User: My starting design is a nanobody against a probable chorismate pyruvate-lyase from Psychrobacter cryohalolentis.

Nanobody: EVQVVESGGGLVQPGGSLRLSCAASGFTFSSREYNIGWYRQAPGNQHERVAIIEAKGGTTYPDSVKGRFTISRDNAKNTGYLQMNSLKSEDTAVYYCATFVFLPEGYFRVYWGQGTQVTVSS

Target: MISHLSCITNSLPPTELLPWLNIEGSLTALLEVKAGRPLLVERRFEGYRLLSLAQKKQLGIKGAALSHPRLAWVREVYLYGNDELPWVQAQSLFPLSSLKGSARRLQQLKSTPIGYVLFNRSRTLPNQRSIKHTADGWQRQTLYDWHGRSLLISETFLPRFCEKQLDI

Computed backbone of the complex, before any changes:
Amino acid sequence: MISHLSCITNSLPPTELLPWLNIEGSLTALLEVKAGRPLLVERRFEGYRLLSLAQKKQLGIKGAALSHPRLAWVREVYLYGNDELPWVQAQSLFPLSSLKGSARRLQQLKSTPIGYVLFNRSRTLPNQRSIKHTADGWQRQTLYDWHGRSLLISETFLPRFCEKQLDI
Amino acid sequence: EVQVVESGGGLVQPGGSLRLSCAASGFTFSSREYNIGWYRQAPGNQHERVAIIEAKGGTTYPDSVKGRFTISRDNAKNTGYLQMNSLKSEDTAVYYCATFVFLPEGYFRVYWGQGTQVTVSS
């Protein structure tokens, strides 16, 4: 067995991508500066899904609660900068418990990037962020605490962004 | 929460040496499951990786610093070190320490320090 540590060392993100993986505030805002225009949002899926075991763990669910069925509102989008191909593939995952009261407006985003809503009153939010190299590209996965509500946002930087905007 | 603090930066003449330290704290379990990296950024430039040391001791350097910089770690103190010798004006930058803490299923978290200035000037 090759050690986890050896595999991870051999698969570190490009240095040019690190600022994008690490930004604490709105990725949407940084992408819009890069693009010189508002992002275009292509909605790929919105709807309720049962959470997988992996998604429950990613949301911080532990112990016996892992065996309970959980629904979440799932939104999947492509984000376009100034290019014919998308720059970012994003998934937002809102457990039903997080969608109470005024938070139900997160189901009505339409073509609005979620970053506008999450960061409209604060530059940053409490969060935990993990990084993984996926088949589609480098992904950041962020568990946000948005006013006491958990939500999970995964953003994958696609080849067009890396090639054209970072020259890598 | 993991915290990372760099120290050891300063002003030095060309050909001189500095030793940077990277102290990590706040781990919730054994510290042996993380890598330490040093990065630098000069004004107007992108970040450059200058050294990596793996938990088990393997090291990696780019050609720009190979032979002049040496990374090491003291796992008992959760501290990494960057010994910088034969410093050149081109080495002037803010130096950042990063820890890469490994999680199950191929995920990791990155914790950055605030940076320490290194200036090489005659």

How does it sit?

Advisor: All structures and binding outcomes here are computed estimates, not measurements. Numbering is sequential along each chain, without an antibody scheme.

In CDR3, Phe108 pairs backbones with target strand residue Ile131, while Tyr107 and Arg109 lie against the same strand. The binder's Ile52 and Phe100 meet target loop residue Leu12, and its framework residues Tyr39 and Trp112 rest on a target helix around Leu18.

User: Does changing glutamate 54 to histidine make a stronger binder?

Advisor: No, it is predicted to be weaker. Glu54, in CDR2, touches and hydrogen-bonds to target Thr9. Losing that bond may matter, but the mutant cannot be placed reliably.

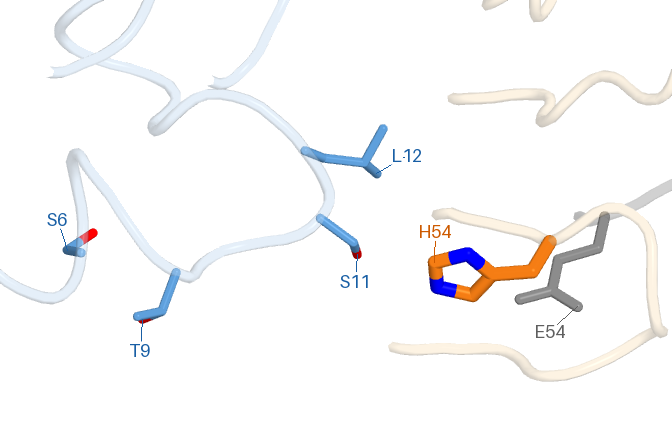
Glutamate 54 to histidine near target Thr9 and Leu12, with the old side chain gray, the new one orange and target residues blue. Only one of the repeated predictions is pictured each time, with dashes for its possible hydrogen bonds; the text counts only contacts that most of the models share.

User: Is tyrosine 107 to leucine likely to hurt the interaction?

Advisor: Yes, predicted binding falls sharply. Tyrosine hydrogen-bonds to target Gln58 and lies against Ser130, Lys132 and Gln141. The mutant's pose is uncertain, but leucine probably cannot cover that surface as a ring does.

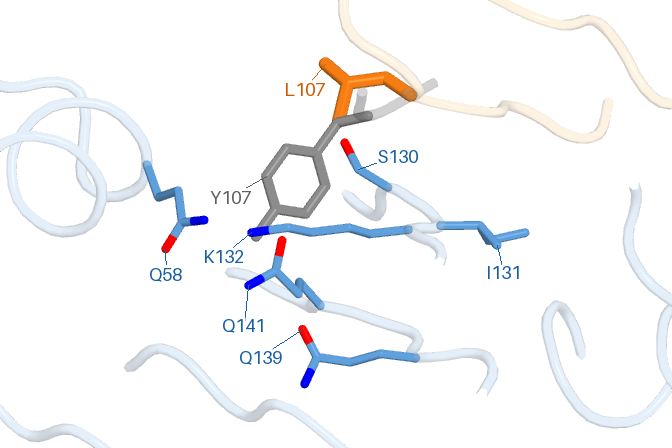
Tyrosine 107 to leucine, with target Gln58, Ser130, Lys132 and Gln141.

User: What is the expected outcome of phenylalanine 108 to tyrosine?

Advisor: Binding is expected to be unchanged. Both rings contact target Ile131 and Trp138, and the backbone pairing survives. Tyrosine trades contact with target Pro13 for a hydrogen bond to the Ser11 backbone, amid other gains and losses that may cancel. The baseline keeps phenylalanine.

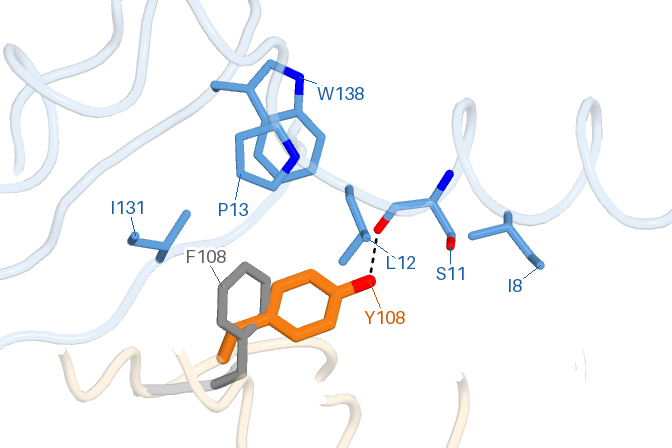
Phenylalanine 108 to tyrosine, with target Ser11, Pro13, Ile131 and Trp138.

User: Is the glutamate 54 to arginine mutant stronger or weaker than the baseline?

Advisor: Much weaker, by prediction, with no dependable pose. A long, positive side chain replaces the acid that bonds to target Thr9. Since histidine also loses, glutamate's charge or shape may suit this spot.

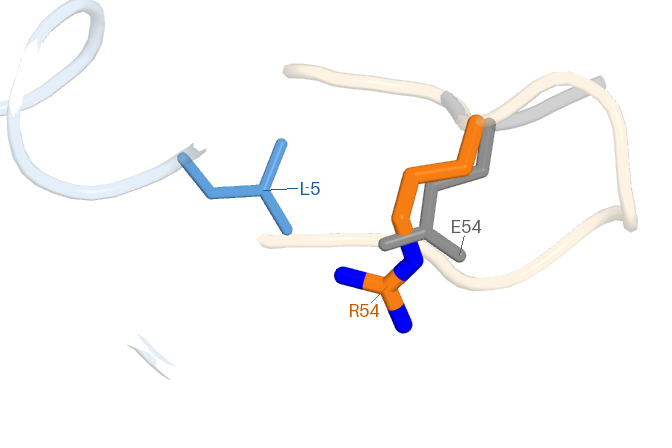
Glutamate 54 to arginine near target Leu5, with the old binder overlaid on the new pose.

User: Is glutamate 33 to valine worth synthesizing for tighter binding?

Advisor: No, it is predicted to bind far worse. Glu33, in CDR1, has no consistent target contact, and the mutant's placement is unclear, so contacts do not explain the loss.

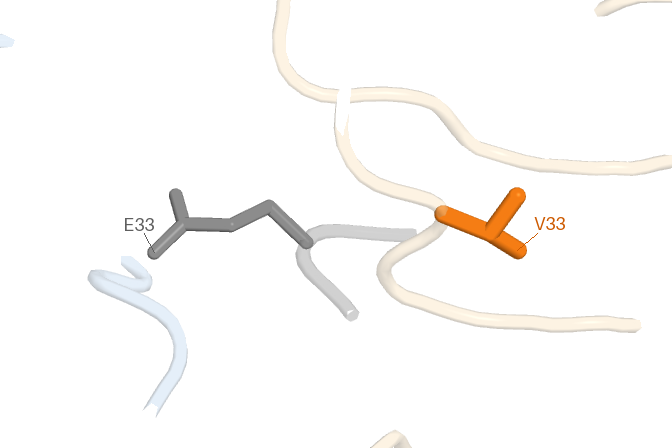
Glutamate 33 to valine, with the old binder overlaid on the new pose and no target residue nearby.

User: Does phenylalanine 100 to isoleucine improve binding?

Advisor: No, computed binding is neither better nor worse. The CDR3 ring rests on target Leu12, which isoleucine only grazes. New framework contacts, from binder His47 to target Thr15 and binder Arg49 to Leu12, may compensate. Phenylalanine stays.

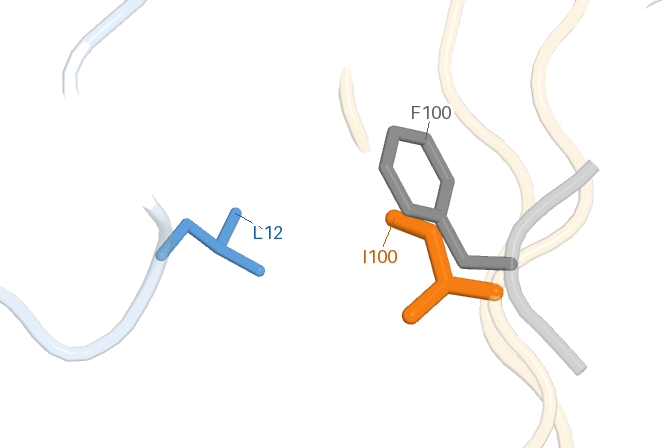
Phenylalanine 100 to isoleucine beside target Leu12.

User: Does valine 110 to leucine give a stronger binder?

Advisor: Yes, far stronger in the predictions, and it becomes the baseline. Valine at this CDR3 position hardly reaches target Asn22 and Ile131, whereas leucine settles against both. Its extra carbon probably fills space between helix and strand, outweighing binder Arg109's lost contacts with target Ser130.

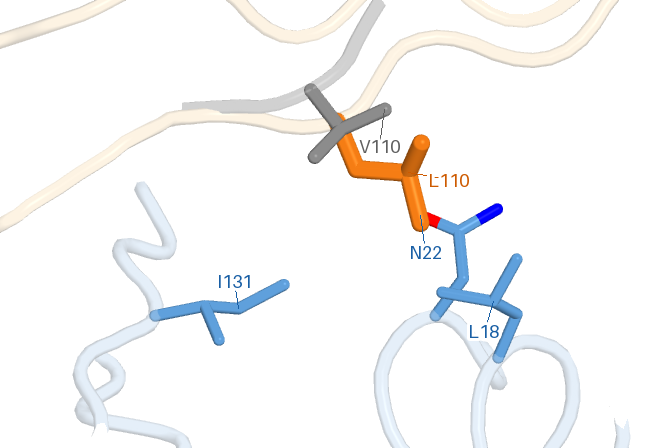
Valine 110 to leucine, with target Leu18, Asn22 and Ile131.

User: Is asparagine 35 to aspartate likely to hurt?

Advisor: No, it is predicted to help, and it joins Leu110 in the baseline. This CDR1 asparagine has no persistent target contact, and the similarly sized but negative aspartate just brushes target Leu12. That is too little to explain the gain.

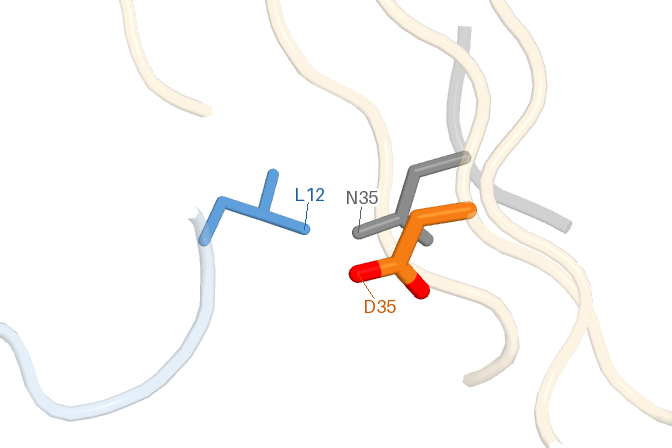
Asparagine 35 to aspartate beside target Leu12.

User: What should I expect from tyrosine 107 to tryptophan?

Advisor: Improved predicted binding, so this change carries forward too. In the current baseline, tyrosine lies against only target Ser130 and Lys132. Tryptophan keeps both and adds Ile131 and Gln141, suggesting that its broader ring covers the strands more fully.

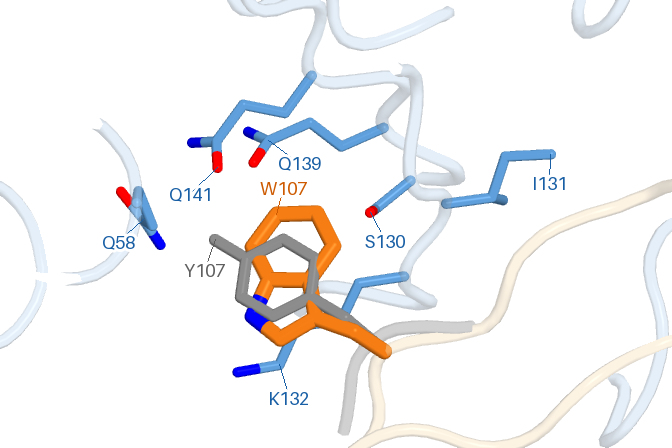
Tyrosine 107 to tryptophan, with target Ser130, Ile131, Lys132 and Gln141.

User: Which describes glutamate 105 to glycine, stronger or weaker?

Advisor: Neither; modelled binding is equivalent, and the baseline stands. This CDR3 residue hydrogen-bonds to target Lys132 through its own backbone. Glycine preserves that bond, which may be why the side chain is dispensable.

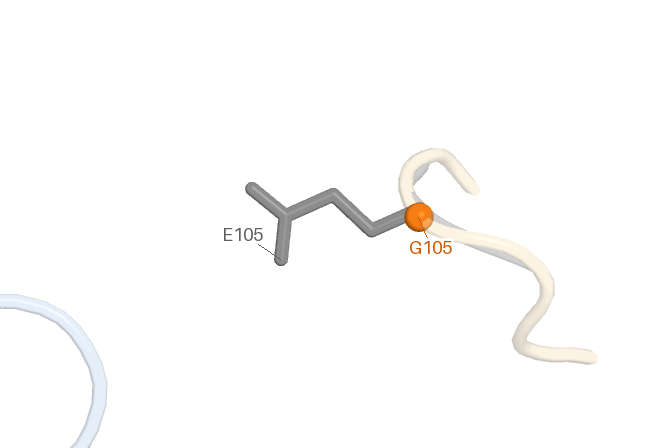
Glutamate 105 to glycine, with no target residue close enough to draw.

User: Is arginine 109 to asparagine worth making for tighter binding?

Advisor: Probably not; predicted binding looks unchanged. Arginine touches and hydrogen-bonds to target Gln128, while the shorter asparagine bonds to Ser130. One polar contact seems to substitute for another, and arginine stays.

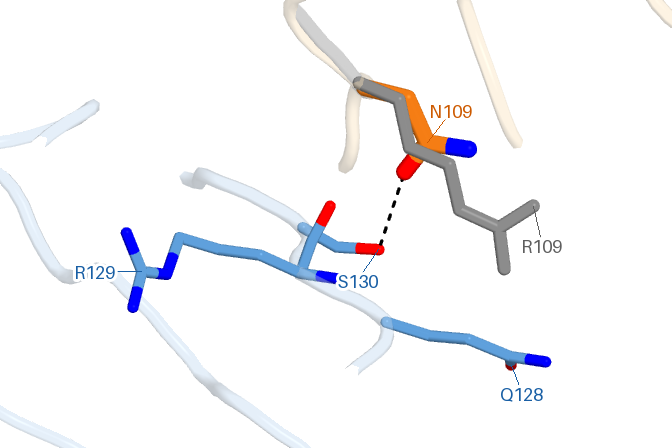
Arginine 109 to asparagine, with target Gln128, Arg129 and Ser130.

User: Is tryptophan 107 to leucine an improvement?

Advisor: No, it is a large predicted regression. Leucine retains target Ser130 and Lys132 but loses Ile131 and Gln141. As with the earlier leucine here, hydrophobicity alone appears unable to replace an aromatic face.

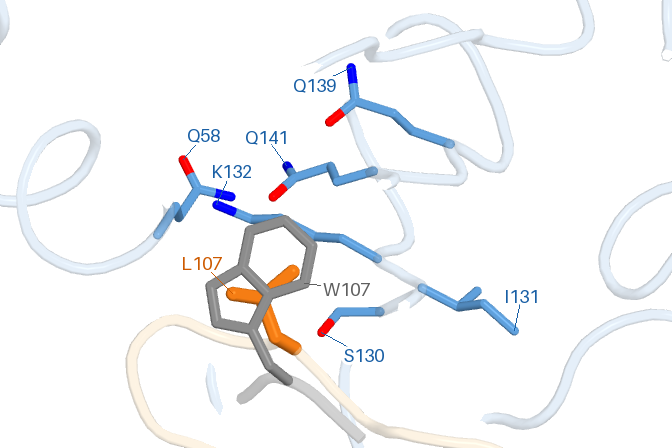
Tryptophan 107 to leucine, with target Ser130, Ile131, Lys132 and Gln141.

User: Is the leucine 110 to isoleucine mutant stronger?

Advisor: No, it is predicted to bind about as well, so leucine remains. Isoleucine keeps target Ile131 but gives up Asn22, which binder Trp112 picks up. Both isomers are larger than valine, so size may matter more than branching.

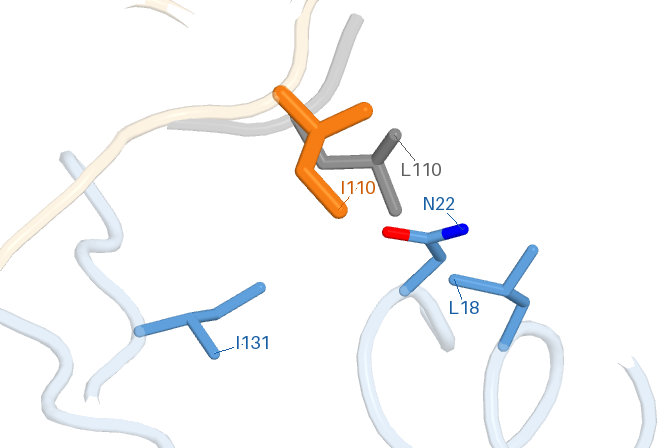
Leucine 110 to isoleucine, with target Leu18, Asn22 and Ile131.

User: Would leucine 103 to glutamine hurt the interaction?

Advisor: No, predicted binding stays about the same, and the baseline is kept. This CDR3 leucine only skims target Ser130, and glutamine makes no lasting contact, so there is probably little to lose.

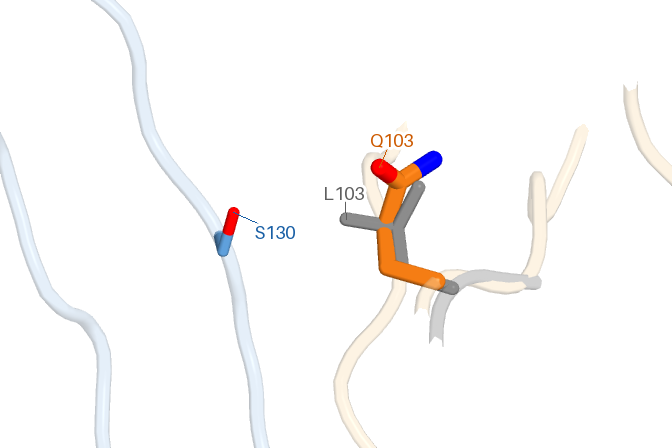
Leucine 103 to glutamine near target Ser130.

User: What is the expected outcome of tryptophan 107 to threonine?

Advisor: Greatly diminished binding is predicted. Small, polar threonine keeps target Ser130 but loses Ile131, Lys132 and Gln141. Binder Glu105's backbone bond to target Lys132 also disappears. This again suggests that the position needs a large ring.

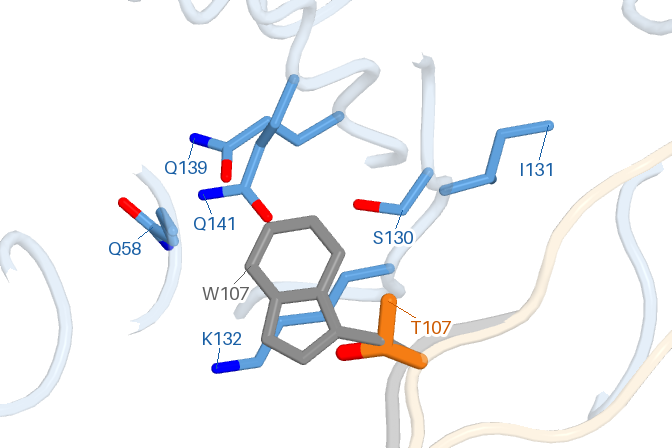
Tryptophan 107 to threonine, with target Ser130, Ile131, Lys132 and Gln141.

User: Which design is best overall?

Advisor: The one combining valine 110 to leucine, asparagine 35 to aspartate and tyrosine 107 to tryptophan. It is predicted to bind far better than the start, with a confidently modelled interface.

Its sequence: EVQVVESGGGLVQPGGSLRLSCAASGFTFSSREYDIGWYRQAPGNQHERVAIIEAKGGTTYPDSVKGRFTISRDNAKNTGYLQMNSLKSEDTAVYYCATFVFLPEGWFRLYWGQGTQVTVSS

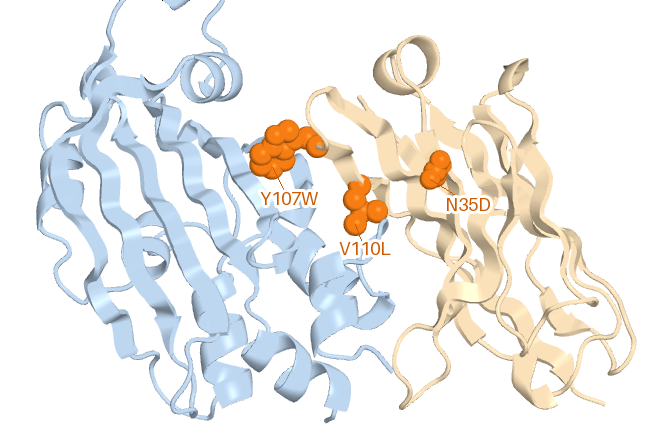
The final complex, with the target pale blue, the binder pale orange and the changed side chains as orange spheres.

User: What does this target want from a binder?

Advisor: The predictions favor a CDR3 that covers the target strand around Ile131. That means a broad aromatic at binder position 107, preferably tryptophan, phenylalanine or tyrosine at 108 with its backbone pairing intact, and leucine or isoleucine at 110. Around these, binder Tyr39, Ile52, Phe100 and Trp112 supply hydrophobic contact with target Leu12 and Leu18. Binder positions 100, 103, 105 and 109 each tolerate the one substitution tried.

The predictions also favor acidic residues at binder positions 33, 35 and 54, although only Glu54 shows a clear contact, in the starting design. They argue against histidine or arginine at 54, valine at 33 or 110, and leucine or threonine in place of the ring at 107.